A nanobody against a Ligilactobacillus agilis sigma-70 region 4 protein

The surface this nanobody covers is mostly helical, with charged side chains interspersed among greasy and aromatic ones. It belongs to an RNA polymerase sigma-70 region 4 domain-containing protein from Ligilactobacillus agilis, and the sequence here may be just one domain of it.

Target sequence: MSKFEENKRFLLGYRKIMDKIERLEEKLKVLTDRYELKAQAYSDEPKGGRPATLEDMVIQKEKLESRIAAYYSKSRAIRDKFEKAAEKMDNQTEARILDYYFFEGMTLEQIADELGYTVRHVSRLYHHGLSVIDL

Starting nanobody: QVQLVESGGGLVQAGGSLRLSCAASGSNQQFRSMGWYRQAPGKQRDFLAVIYRHGTSIYADSVKGRFTISRDNAKNTAYLQMNSLKVEDTAVYYCAARVKGGGFLWYWGQGTQVTVSS

A model of the two together, with the target as the first chain:
């Protein structure tokens, strides 16, 4: 795999992780809402003991939280590696283009508009930047 | 224009406590999440905790049980209560906030120094 392809795959990992965090956060919100509704219903009825379903929901919540924390750490590690490498790049415009593309989710067209360049010029800087960044 | 401003850092003895605050300003932006990270000299910036608008919080294993994140949605402010501080907790602490789903955009504060002496 070329340096370009390796660097692109590594940086696209950030997008994949952030997408996964978002999906897990939605699951956690749904589970949290369901837990609160079921816990409220339990406390409104004079019954002994805590139902096994509430215990299972706590376990499921803790598993989701642990997975999300791990993904936050992993996403930060990718961004840190990029930031260190980007500071050392000869062409800081290339570093800005890579930051916009991989970490802000901008298209090359949007980046071109932002920087006042043609899309073709941004595409060339994007490709060269990925080929030379030392991740 | 959103700005995050951290406060509450300083020097504390090991075993002590500090409370950090992070106030967001310059927008009516609804943050999905607010969080805390830290960076010791020569190390990567580490995730510590995040709290969502609905009050759920998530912690890195390294600080679970010692640190508590909270937020005041009306003030657009997040807090980090740090107890049982250790020399290893010495770092610059950064506030972070995220504003959209599917987006990658984070706002970062300038950082506040926390120094834990033995």
């Amino acid at each position: 795999m070329s340096k370009f392809e390796e660097n692109k795959r590594f940086l696209l990992g950030y997008r994949k992780i952030m997408d996964k965090i978002e999906r897990l956060e939605e699951k956690l919100k749904v589970l949290t809402d369901r837990y609160e509704l079921k816990a409220q219903a339990y406390s409104d009825e004079p019954k002994g003991g805590r139902p096994a379903t509430l215990e299972d929901m706590v376990i499921q919540k803790e598993k989701l939280e642990s997975r999300i924390a791990a993904y936050y750490s992993k996403s930060r590690a990718i961004r840190d590696k990029f930031e260190k490498a980007a500071e050392k790049m000869d062409n800081q415009t290339e570093a800005r283009i890579l930051d916009y593309y991989f970490f802000e989710g901008m298209t090359l067209e949007q980046i071109a508009d932002e920087l006042g360049y043609t899309v073709r010029h941004v595409s060339r800087l994007y490709h060269h930047g990925l080929s030379v960044i030392d991740l | 224009q959103v700005q995050l401003v951290e406060s509450g850092g300083g020097l504390v003895q090991a075993g002590g406590s500090l409370r950090l605050s992070c106030a967001a300003s310059g927008s009516n932006q609804q943050f999905r999440s607010m969080g805390w990270y830290r960076q010791a000299p020569g190390k990567q910036r580490d995730f510590l905790a995040v709290i969502y608008r609905h009050g759920t919080s998530i912690y890195a294993d390294s600080v679970k049980g010692r640190f508590t994140i909270s937020r005041d949605n009306a003030k657009n402010t997040a807090y980090l209560q740090m107890n049982s501080l250790k020399v290893e907790d010495t770092a610059v602490y950064y506030c972070a906030a995220r504003v959209k789903g599917g987006g990658f955009l984070w706002y970062w504060g300038q950082g506040t120094q926390v120094t834990v002496s033995s």

Residues are numbered sequentially along each chain, without an antibody numbering scheme. At the outset, the binder's CDR2 lies over target L28, K29 and the helix around A69, CDR1 faces E22 and E25, CDR3 reaches toward M18 and F103, and the framework covers R76.

Every structure and every change in binding here is computed, and none is measured. Each candidate carries substitutions in the binder and is compared with the parent sequence, the best design up to that point.

1. Q: What does G102Y do in CDR3? A: Predicted affinity is lower. Binder G102 has no lasting contact with the target, and tyrosine only grazes target E22. The ring gains little and may cost the loop a shape that glycine allows. The parent sequence stays.

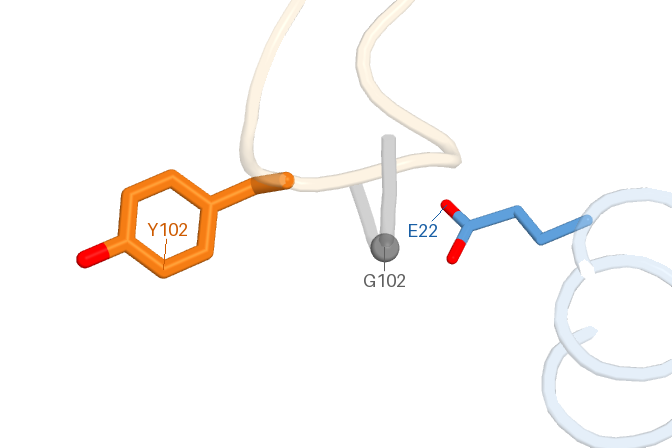
G102Y beside target E22, with the old residue in gray, the new side chain in orange and target residues in blue. Dashes in these pictures mark polar contacts in a single prediction; a bond that most other predictions lack is treated as absent in the text.

2. Q: How does T56Y fare in CDR2? A: It is predicted to be highly damaging. Binder T56 rests against target L28, whereas with tyrosine the model cannot place the nanobody reliably. A large, rigid ring may not fit here, though there are no trustworthy contacts to confirm that. The threonine stays.

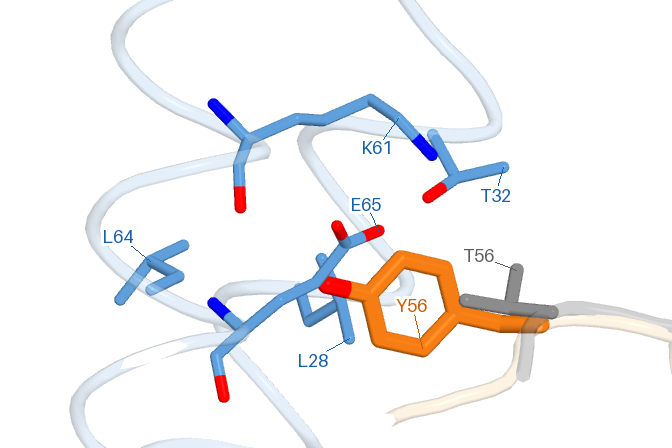
T56Y laid onto the parent's pose, near target L28, T32 and E65.

3. Q: What comes of L105K in CDR3? A: Predicted affinity is higher. Binder L105 only brushes target F103, while lysine lies along target E104 and forms a salt bridge with it. Binder R98 also gains a salt bridge to target E22. A long, positive side chain seems to suit this acidic neighbor, and the candidate becomes the parent sequence.

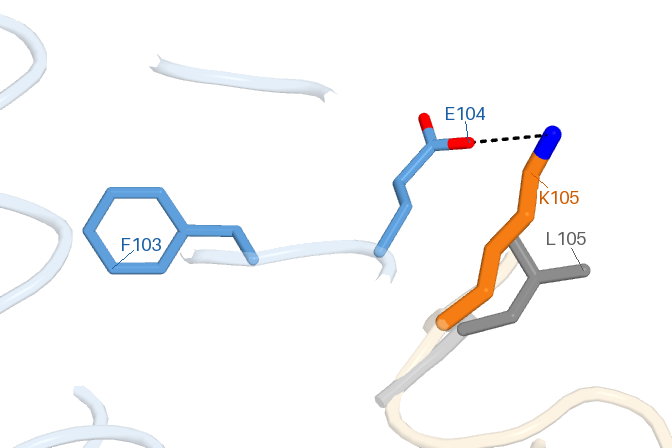
L105K with target F103 and E104.

4. Q: What happens when R32L in CDR1 is paired with K105G? A: The candidate scores far below the parent and is dropped. Leucine gives up binder R32's salt bridges to target E22 and E25. Glycine trades the bridge to target E104 for a backbone hydrogen bond with target F103. Binder R98 also loses target M18, E22 and E25. So much lost charge pairing could explain the fall, but neither substitution can be singled out.

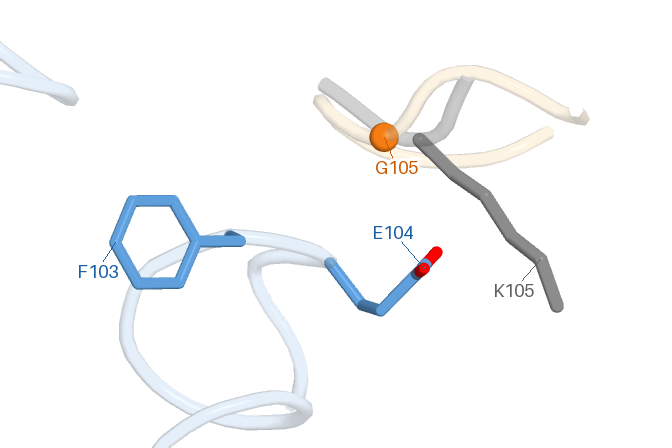
K105G with target F103 and E104.

5. Q: What is the effect of Y59F in CDR2? A: Predicted affinity is essentially unchanged. With either ring, binder position 59 makes only glancing contact with target A69, so the hydroxyl appears to contribute little. The parent keeps its tyrosine.

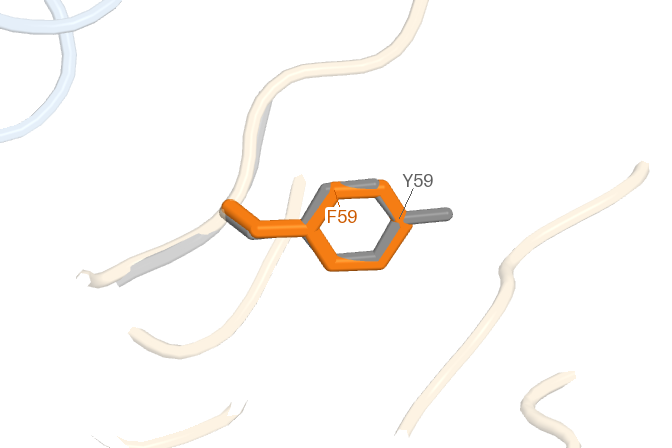
Y59F, with no target residue near enough to be drawn.

6. Q: How does K105Y compare? A: By the model, it is much less likely to bind. Tyrosine still lies against target E104 but cannot form the salt bridge that binder K105 makes. Together with the earlier leucine result, this suggests that positive charge matters here and that bulk alone cannot replace it. K105 stays.

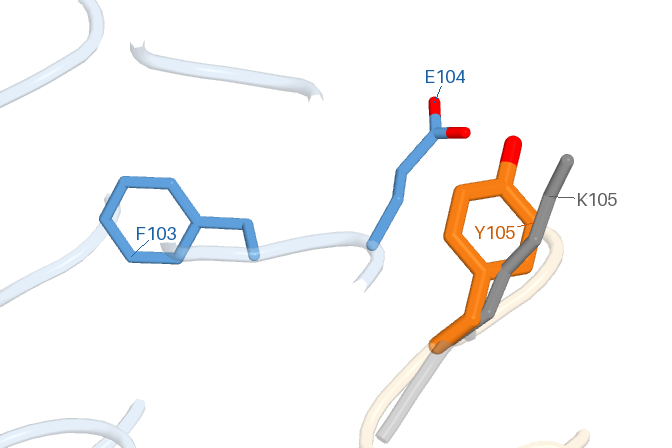
K105Y with target F103 and E104.

7. Q: What do H54E, K105R and W106L do together? A: They are predicted to be very damaging, and none is kept. Binder R105 preserves the salt bridge to target E104. However, E54 hardly reaches target K29, where histidine sat snugly, despite the opposite charges. L106 loses tryptophan's contact with target Y72 and only skims Y14. Binder F104 gains contacts, so the losses at 54 and 106 are the likelier causes, though neither is isolated.

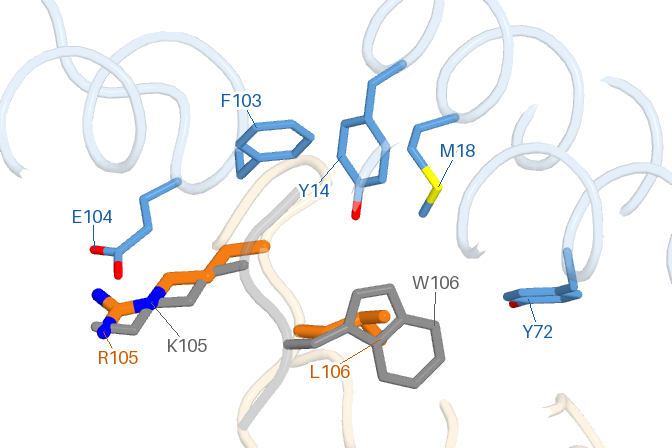
K105R and W106L among target Y14, M18, Y72, F103 and E104.

8. Q: What follows from F104D in CDR3? A: Predicted affinity is far lower. In the parent, binder F104 nestles against target R15, M18 and D19. Aspartate touches target Y14 and M18, and binder W106 picks up M18 too. A small acid probably cannot cover this patch as a ring does, and it brings negative charge near target D19. The phenylalanine stays.

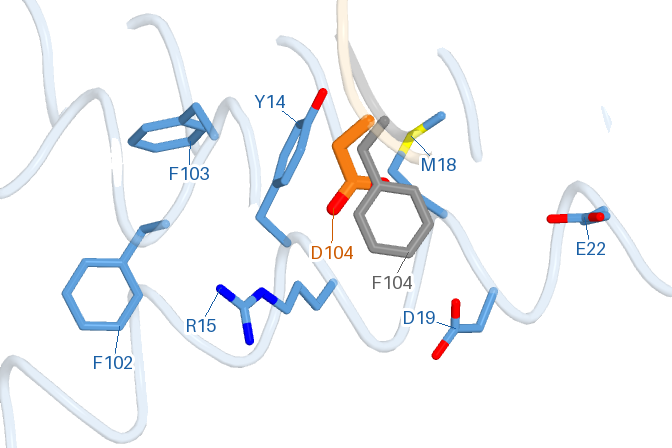
F104D near target Y14, R15, M18 and D19.

9. Q: Where do Y59N and G103A leave the design? A: It scores below the parent and is set aside. Binder position 59 remains at the fringe of target A69, while binder position 103 exchanges a faint contact with target E22 for one with E104. These contacts do not explain the decline.

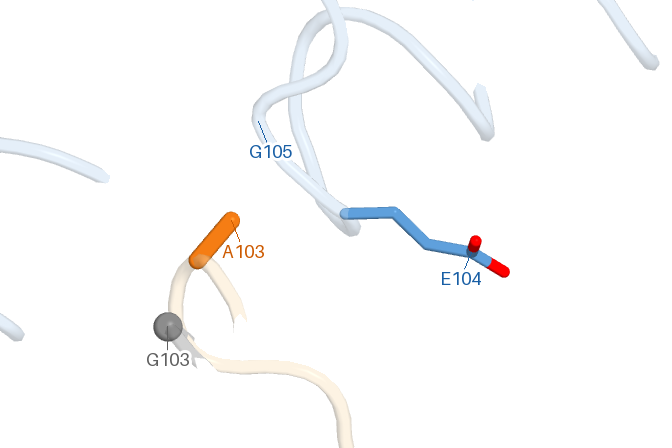
G103A beside target E104 and G105.

10. Q: What does the model make of T56Q? A: It is predicted to be tolerated, with no clear gain. Glutamine keeps binder T56's contact with target L28 and adds hydrogen bonds to T32 and E65, while binder R98 slips off target M18. The new bonds may only repay the cost of displacing water from these polar groups. The parent is unchanged.

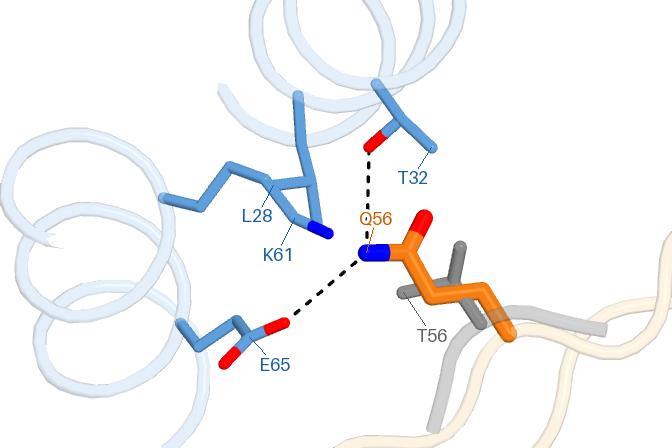
T56Q with target L28, T32 and E65.

11. Q: What results from combining H54F and G103R? A: The pair scores far below the parent and is discarded. Before the change, binder H54 leans on target K29 and binder G103 lies just within reach of target E22. Afterward, the model finds no dependable binding arrangement, so contacts cannot tell us which substitution is responsible.

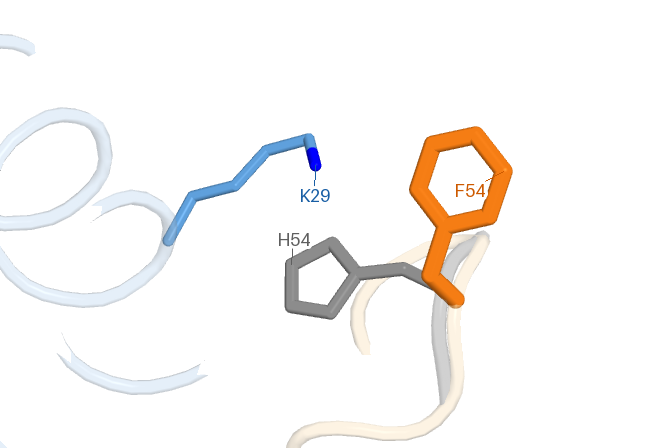
H54F laid onto the parent's pose, beside target K29.

12. Q: How does V50H play out in CDR2? A: The candidate is less likely to bind, by the model. Both valine and histidine contact target Y72, but nearby binder I58 shifts from target A69 to Y72. The larger, more polar side chain may disturb a close hydrophobic fit. V50 stays.

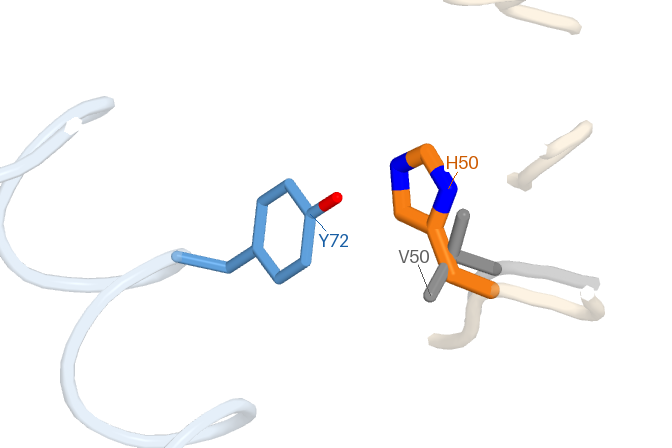
V50H against target Y72.

13. Q: What happens when Y59F is joined by R98K in CDR3? A: The candidate scores about level with the parent, which stays. Binder F59 again only grazes target A69. K98 loses arginine's contact with target M18 and its salt bridges to E22 and E25, and binder R32 lets go of E22. Meanwhile, binder F104 gains target Y14, F103 and E104. That may compensate, or these salt bridges may be worth less than they appear.

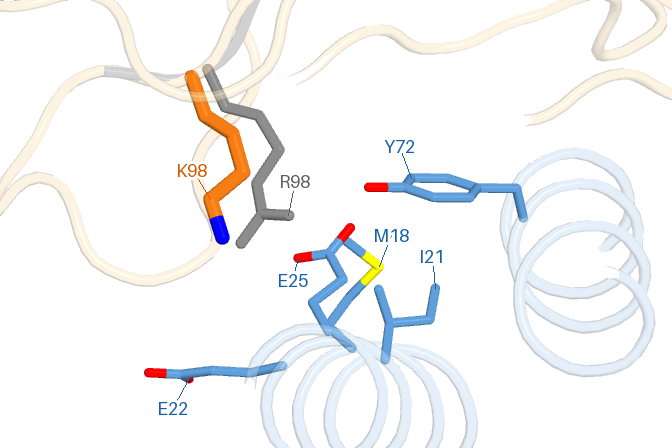
R98K near target M18, E22 and E25.

14. Q: What difference does F104W make? A: Predicted affinity hardly moves. Like phenylalanine, binder W104 lies against target R15 and M18, but it touches target G105 in place of D19. The site seems to accept a larger aromatic without rewarding it, and the substitution is not carried forward.

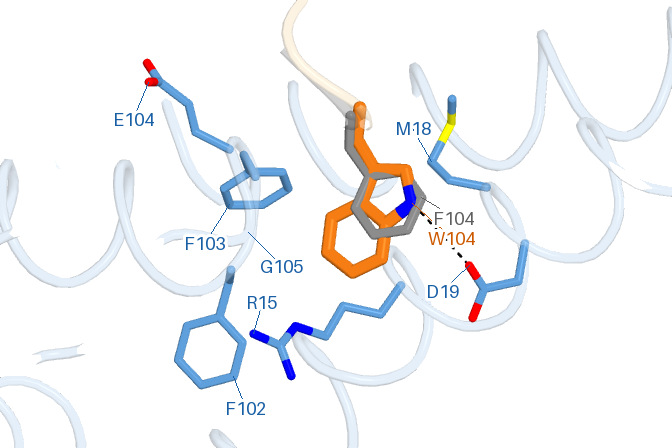
F104W with target R15, M18, D19 and G105.

15. Q: How do R32Y and F104Y fare as a pair? A: They are predicted to be advantageous, and both enter the parent sequence. Binder Y32 gives up the salt bridges to target E22 and E25, keeping only a light touch on E25. Binder Y104 retains target R15 and M18, adds Y14 and G105, and makes a hydrogen bond to D19 and a backbone hydrogen bond with Y14. Binder W106 also gains target M18. A ring with a polar tip plausibly suits this mixed patch, although the credit belongs to the pair.

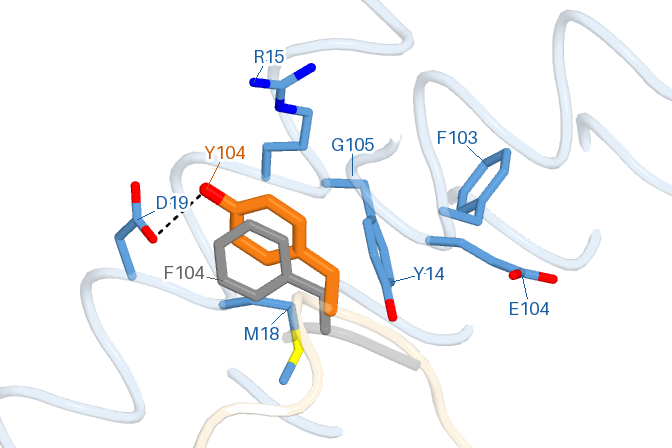
F104Y among target Y14, R15, M18, D19 and G105.

16. Q: What do T56L, G101K and W106F do in combination? A: The candidate scores above the parent and replaces it. Binder L56 extends threonine's contact with target L28 to T32. K101 forms salt bridges with target E22 and E26, where glycine made no lasting contact. F106 holds target M18 and Y72 as tryptophan did. In the framework, binder F47, D61 and K64 gain polar contacts with target S73, S66 and E65, respectively. Binder R45 loses its backbone hydrogen bond to target D80, and V50 leaves Y72. Added charge pairing and hydrophobic contact could both help, but their shares are unknown.

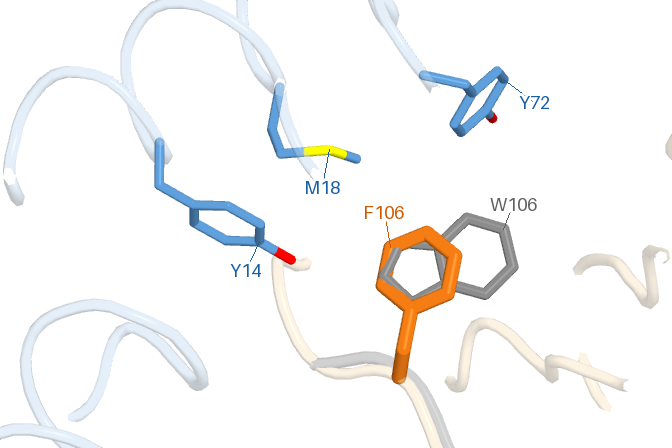
W106F with target Y14, M18 and Y72.

This last candidate is the best overall, carrying R32Y, T56L, G101K, F104Y, L105K and W106F. Its predicted affinity is far higher than the starting nanobody's, and the model is confident in its interface.

Final nanobody: QVQLVESGGGLVQAGGSLRLSCAASGSNQQFYSMGWYRQAPGKQRDFLAVIYRHGLSIYADSVKGRFTISRDNAKNTAYLQMNSLKVEDTAVYYCAARVKKGGYKFYWGQGTQVTVSS

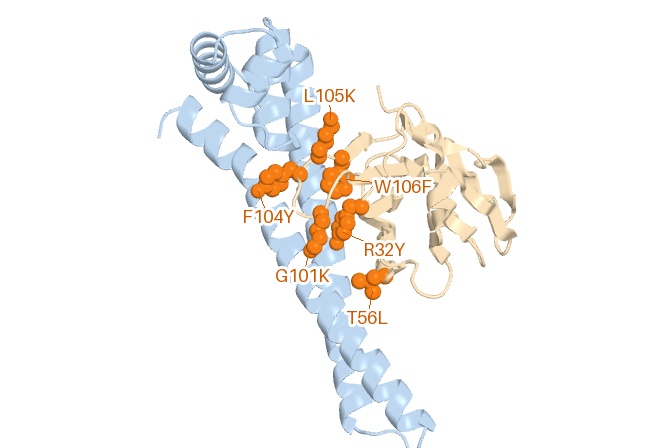
The final complex, with the target in pale blue, the binder in pale orange and side chains that differ from the start as orange spheres.

What does this target want from a binder? The predictions favor a CDR3 that combines positive charge with aromatic rings. The clearest case is lysine at binder position 105, facing target E104. Binder 104 favors an aromatic over target R15 and M18, with tyrosine also able to hydrogen bond to D19. At binder 106, the leading designs keep a ring against target M18 and Y72. Binder R98 and K101 meet the acidic stretch of target E22, E25 and E26, though K101 is never tested alone and the original salt bridges from binder 32 and 98 each appear dispensable in some combinations.

Beyond CDR3, the predictions favor a medium-sized, nonaromatic side chain at binder 56 against target L28, and valine over histidine at binder 50. Binder Y52, H54 and I58 cover target E25, K29 and L28, while framework Y37, F47 and W108 cover target Y72 and R76. Of these, only H54 is varied, and only alongside other changes, in candidates that score poorly.

The model disfavors an acid at binder 104, an uncharged replacement for K105, and tyrosine at 56 or 102. Replacing binder G103 also merits caution, although that evidence comes only from combinations.